# Substitutions in a nanobody against UPF0311 protein E6G85_21560

Target, UPF0311 protein E6G85_21560 from Alphaproteobacteria: MAVRPRAAQCGPTETMNQVRKTASSDTPMPEIKTEFLFTLALELEVSNLGNMPYGTRRVGRFVAGSFDGPKVKGMVLPGGACWMLLRSDDVLEIEARITLETDDKQQIHMSWKAFRHGPKEVIDRLNRSEIVDAETYYFRATPYFETSSGKYSWMNRICSIATGSRTAGKRTFDVFQVL

Starting nanobody, numbered sequentially along the chain: EVQLLESGGGLVQAGDSLRLSCAASGRTSGIQVMGWFRQAPGKEREFVAAINWEYGPTYYADSVKGRFTISRDNAKNTVYLQMNSLKPEDTAIYYCAAAEIYTENIERLVKRMAYWGQGTQVTVSS

All structures and effects on binding described here are computed predictions, not measurements.

## P57N

Replacing the binder's P57, in CDR2, with asparagine is expected to enhance affinity. The proline only grazes R128, on a target helix, whereas the asparagine rests against it. Elsewhere, the binder's E104 gains a hydrogen bond and close contact with target S129, while no longer lying as snugly against target R166. A better fit around R128 and S129 may account for the gain. This design becomes the current lead.

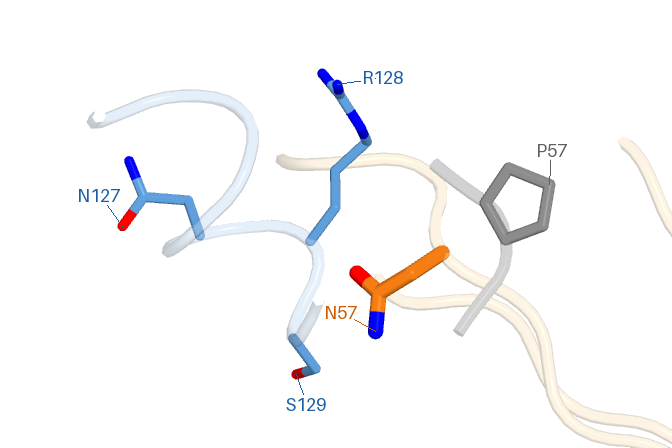
P57N beside target N127, R128 and S129, with the old side chain in gray, the new one in orange and target residues in blue. The close-ups each come from a single predicted structure, whose polar contacts are dashed; the description keeps to bonds found in a majority of the models.

## N57S

Serine at the same binder position is expected to reduce affinity. It still touches target R128, so the contacts alone do not explain the loss. Asparagine's longer side chain may cover the arginine better than serine does, while offering a polar group that proline lacks. The lead keeps N57.

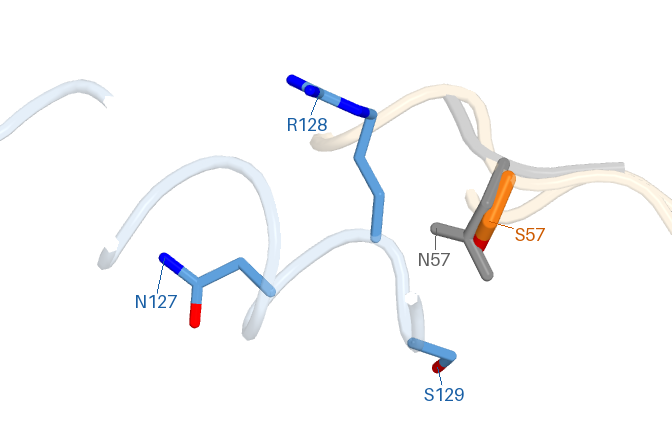
N57S with target N127, R128 and S129.

## E104D

Shortening the binder's E104, in CDR3, to aspartate leaves the predicted affinity about the same. The glutamate hydrogen-bonds to target S129, lies against S129 and G169, and forms a salt bridge with target R166. Aspartate gives up the G169 contact but preserves the others. The site therefore seems to tolerate a shorter reach as long as the carboxylate remains. With nothing gained, E104 stays.

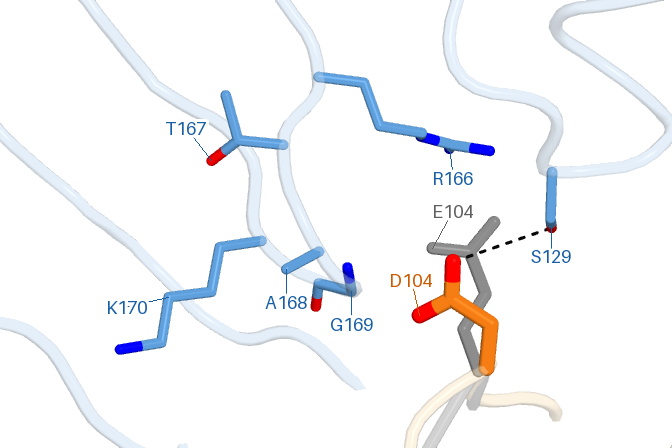
E104D with target S129 and the stretch from R166 to K170.

## E104W

A large drop in affinity is expected when the binder's E104 becomes tryptophan. This design cannot be placed reliably on the target, so its contacts are unknown. Tryptophan has no charge with which to replace the salt bridge to target R166, and its bulky rings may also fit poorly between the target loops carrying S129 and G169. The substitution is dropped.

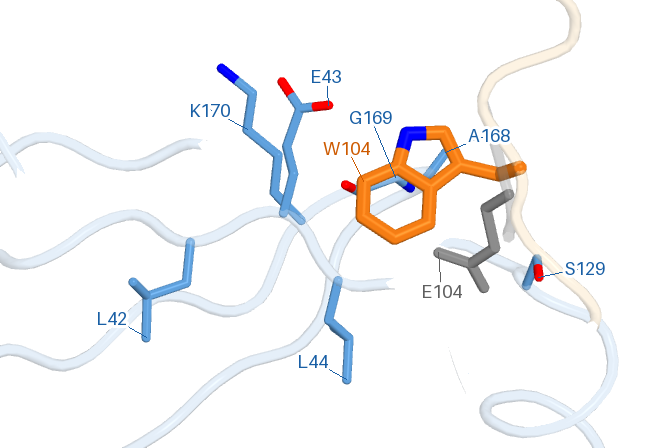
E104W laid onto the earlier design's pose, with target L42 to L44, S129 and A168 to K170.

## I101L

Exchanging the binder's I101 for leucine, in CDR3, is expected to reduce affinity. Isoleucine leans on target E45, while leucine instead meets S47, farther along the same strand. The binder's Q32 also loses its hydrogen bond to the backbone of target V46, and the binder's E54 gains one to target N48.

These side chains are equal in size but branch at different carbons. Isoleucine's branch near the backbone may be the better shape for this strand, and the lead retains it.

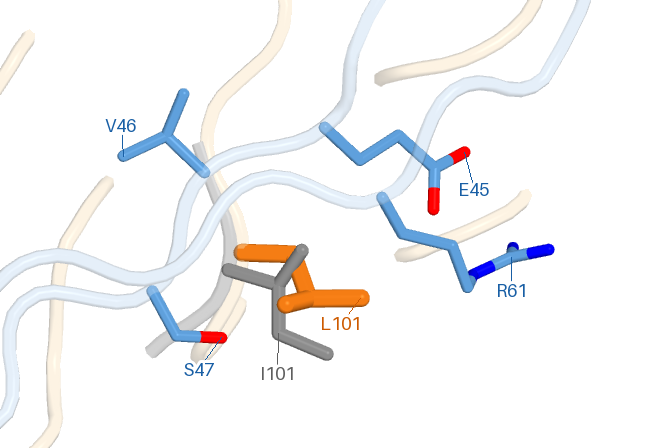
I101L with target E45, V46, S47 and R61.

## Y102S

Predicted affinity falls when serine replaces Y102 in the binder's CDR3. Both residues make a backbone-to-backbone hydrogen bond with target V46, so that bond does not account for the difference. The aromatic ring may fill space or steady the loop in a way that a small side chain cannot. Y102 is kept.

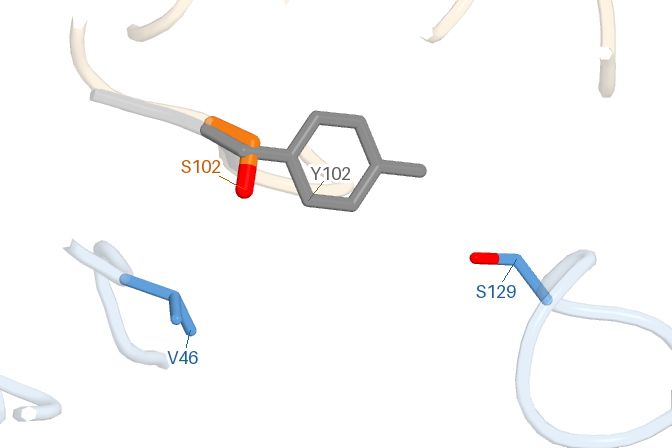
Y102S with target V46 and S129.

## Y55S

The substitution Y55S, in the binder's CDR2, is expected to reduce affinity sharply. Tyrosine hydrogen-bonds to R58 on a target strand and sits against N127 on a target helix. With serine, the complex has no dependable predicted arrangement. Serine also carries a hydroxyl, but it probably lacks the reach and surface to engage both sites. The current lead is unchanged.

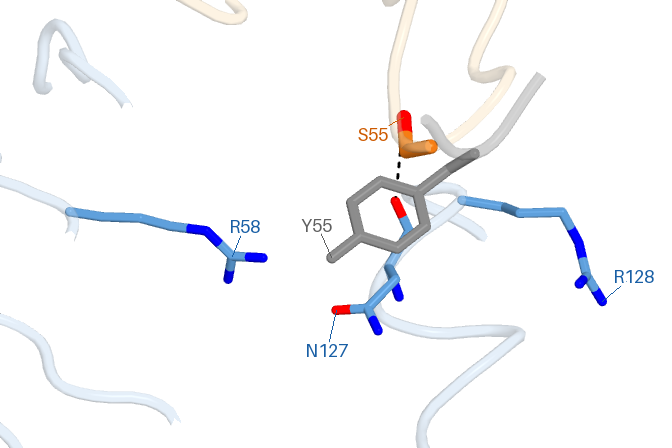
Y55S with target R58, N127 and R128.

## E54A

Alanine in place of the neighboring binder residue E54 is expected to reduce affinity. The glutamate forms a salt bridge with target R58, whereas alanine makes no lasting contact with the target. Losing that charge pair is the likely cost, and it suggests that R58 is best served by an acid alongside Y55. E54 remains in the lead.

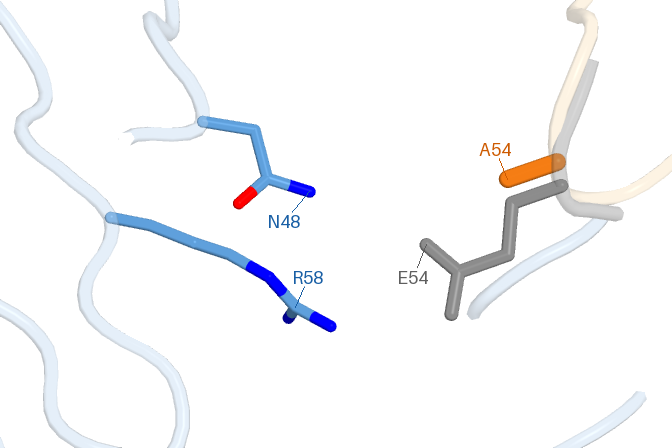
E54A with target N48 and R58.

## A114D

Introducing aspartate at the binder's A114, in CDR3, is expected to enhance affinity. Neither residue is in consistent contact with the target. The binder's E54 gains a hydrogen bond to target N48, while its Q32 loses the bond to the backbone of target V46.

That same exchange accompanies the unfavorable I101L, so it is a poor explanation for the gain. An indirect effect on loop shape or overall charge is possible. This design, carrying N57 and D114, is now the current lead.

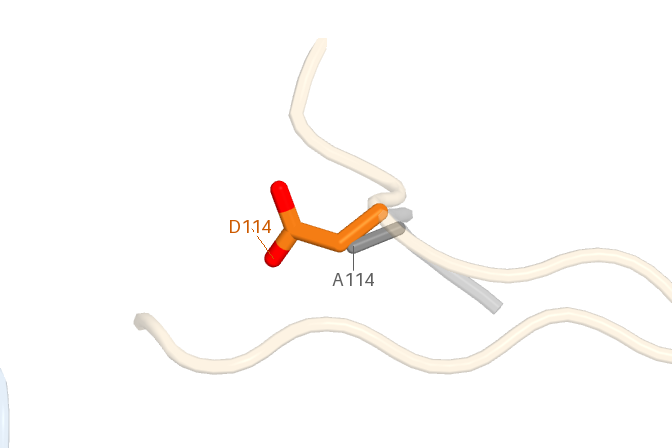
A114D, with no target residue close enough to be drawn.

## I106Q

Changing the binder's I106, also in CDR3, to glutamine is expected to reduce affinity. Neither side chain engages the target persistently, so the contacts offer no explanation. The hydrophobic isoleucine may help support the loop from within the nanobody, a role that suits a polar amide less well. I106 is retained.

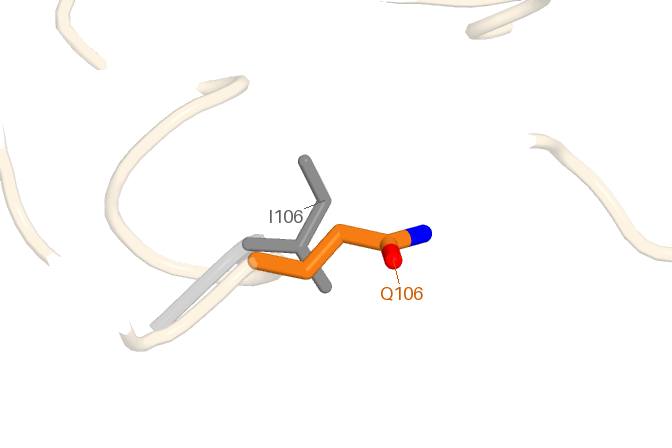
I106Q, with no target residue near enough to show.

## E104H

With histidine at binder position 104, the expected loss of affinity is large. In the current lead, glutamate forms salt bridges with target R166 and R171. Histidine loses these, although it keeps the hydrogen bond to target S129, touches S129, G169 and R166, and hydrogen-bonds to R166. The binder's Q32 even regains its bond to the backbone of target V46.

A well-connected residue can thus still have unsuitable chemistry. Aspartate is tolerated here while histidine and tryptophan are not, which points to negative charge as the main requirement. E104 stays.

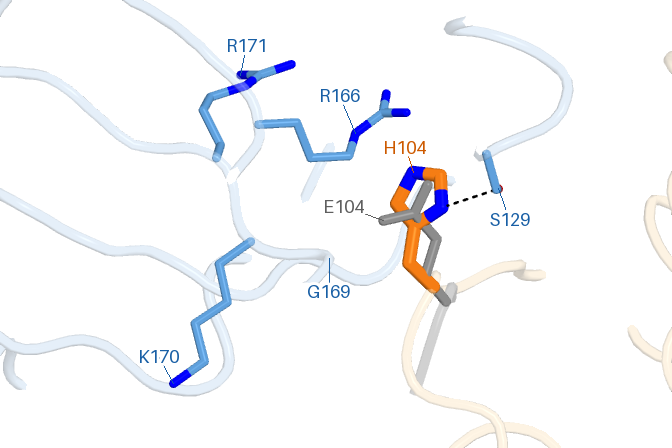
E104H with target S129, R166, G169, K170 and R171.

## M113F

Phenylalanine in place of the binder's M113, in CDR3, is expected to enhance affinity. Neither residue maintains contact with the target. The binder's Q32 recovers its hydrogen bond to the backbone of target V46, and the binder's E54 releases target N48.

Because this reverses the exchange seen with A114D, and both designs improve, these bonds do not readily explain the result. The rigid ring may instead brace CDR3 against the body of the nanobody. F113 joins N57 and D114 in the current lead.

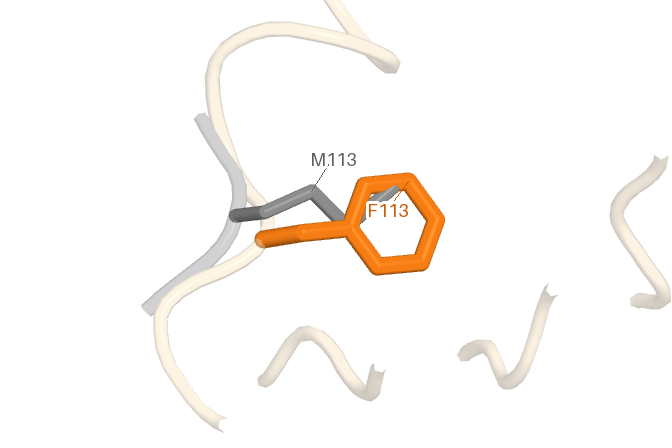
M113F, with no target residue within drawing distance.

## Y102H

Histidine at the binder's Y102 is expected to reduce affinity. In the current lead, tyrosine hydrogen-bonds to target S129 in addition to pairing its backbone with target V46. Histidine preserves only the backbone bond. Its smaller ring may fall short of S129, so aromatic character alone appears insufficient. The lead keeps tyrosine.

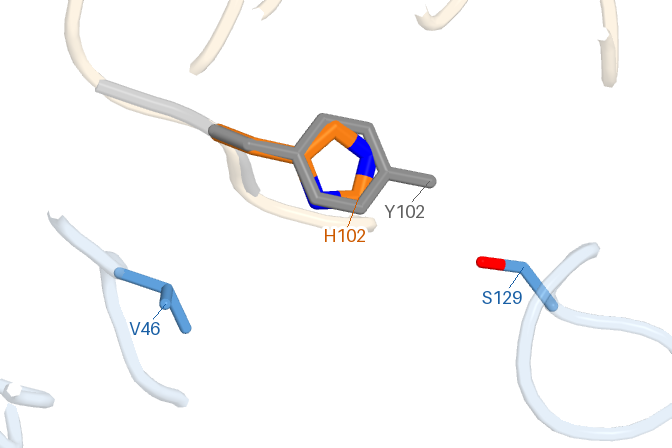
Y102H with target V46 and S129.

## Y102K

Lysine at that binder position is expected to reduce affinity greatly. Again the backbone bond to target V46 survives and the bond to target S129 disappears. Since histidine loses the same bond at a smaller cost, something else probably contributes, perhaps lysine's flexibility or its positive charge on an arginine-rich surface. Together with the serine design, this suggests that tyrosine's size and ring shape matter as well as its hydroxyl. Y102 stays.

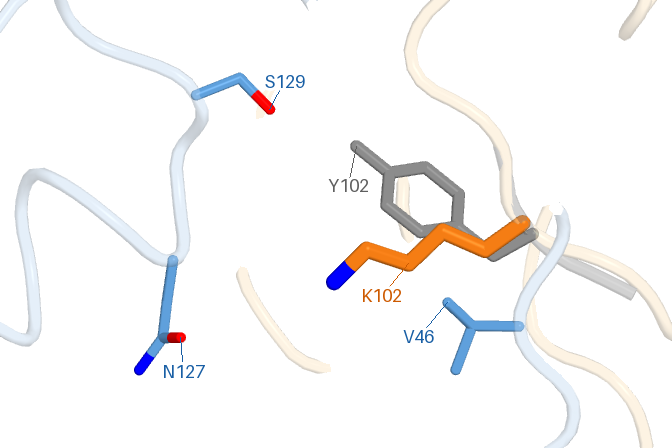
Y102K with target V46, N127 and S129.

## R112Y

A steep fall in affinity is predicted when tyrosine replaces R112 in the binder's CDR3. Arginine lies against target E45 and forms a salt bridge with it. Tyrosine still touches E45 and hydrogen-bonds to it, but the charge pairing is gone. As at binder position 104, a neutral hydrogen bond seems a poor replacement for a salt bridge. R112 is kept.

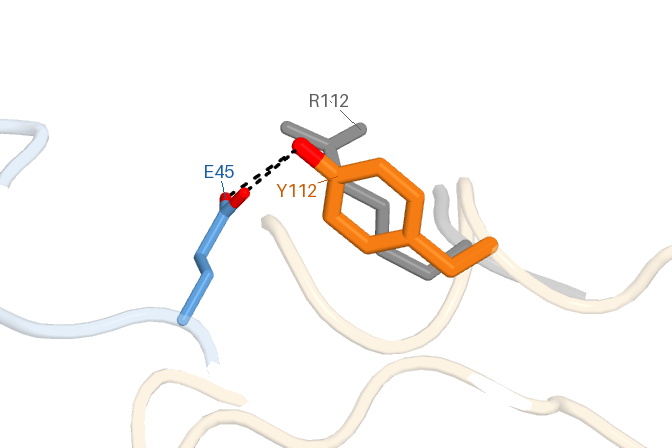
R112Y with target E45.

## The resulting nanobody

The best design overall combines P57N, M113F and A114D. It is expected to bind much more strongly than the starting nanobody, and its interface is predicted with confidence.

Its sequence: EVQLLESGGGLVQAGDSLRLSCAASGRTSGIQVMGWFRQAPGKEREFVAAINWEYGNTYYADSVKGRFTISRDNAKNTVYLQMNSLKPEDTAIYYCAAAEIYTENIERLVKRFDYWGQGTQVTVSS

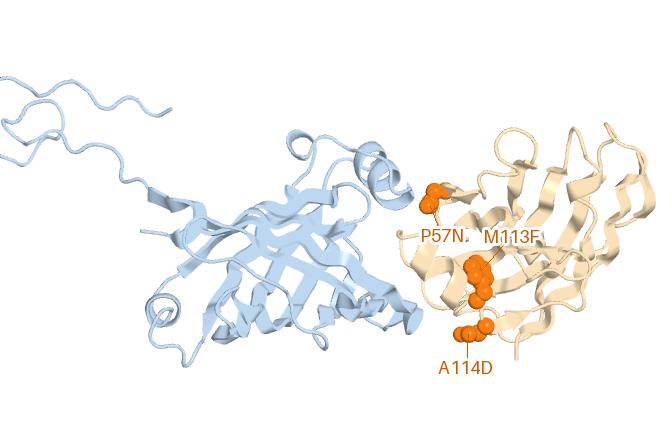
The whole final complex, with the target in pale blue, the binder in pale orange and side chains that differ from the start as orange spheres.

## What this target wants from a binder

The predictions favor a CDR3 that follows the target strand from E43 to V46. Binder Y102 and T103 bond to its backbone, I101 rests on E45, and R112 supplies the positive charge that E45 appears to need. Binder N105 and R108 engage target E43, and Q32 in CDR1 meets target V46 and N48, although these residues and T103 are untested by substitution.

The target's arginines call for acids: E54 opposite R58, and glutamate or aspartate at binder position 104 opposite R166, with the glutamate also reaching R171. Tyrosine is preferred at binder positions 55 and 102, and asparagine at 57, against target R128. Away from direct contact, the predictions favor I106, F113 and D114 in the binder, possibly through indirect effects on CDR3.

The changes to avoid are neutralizing binder positions 54, 104 or 112, shrinking either tyrosine, placing lysine at 102, and altering the branching at 101. Matching charge and shape appears to matter more here than simply staying in contact.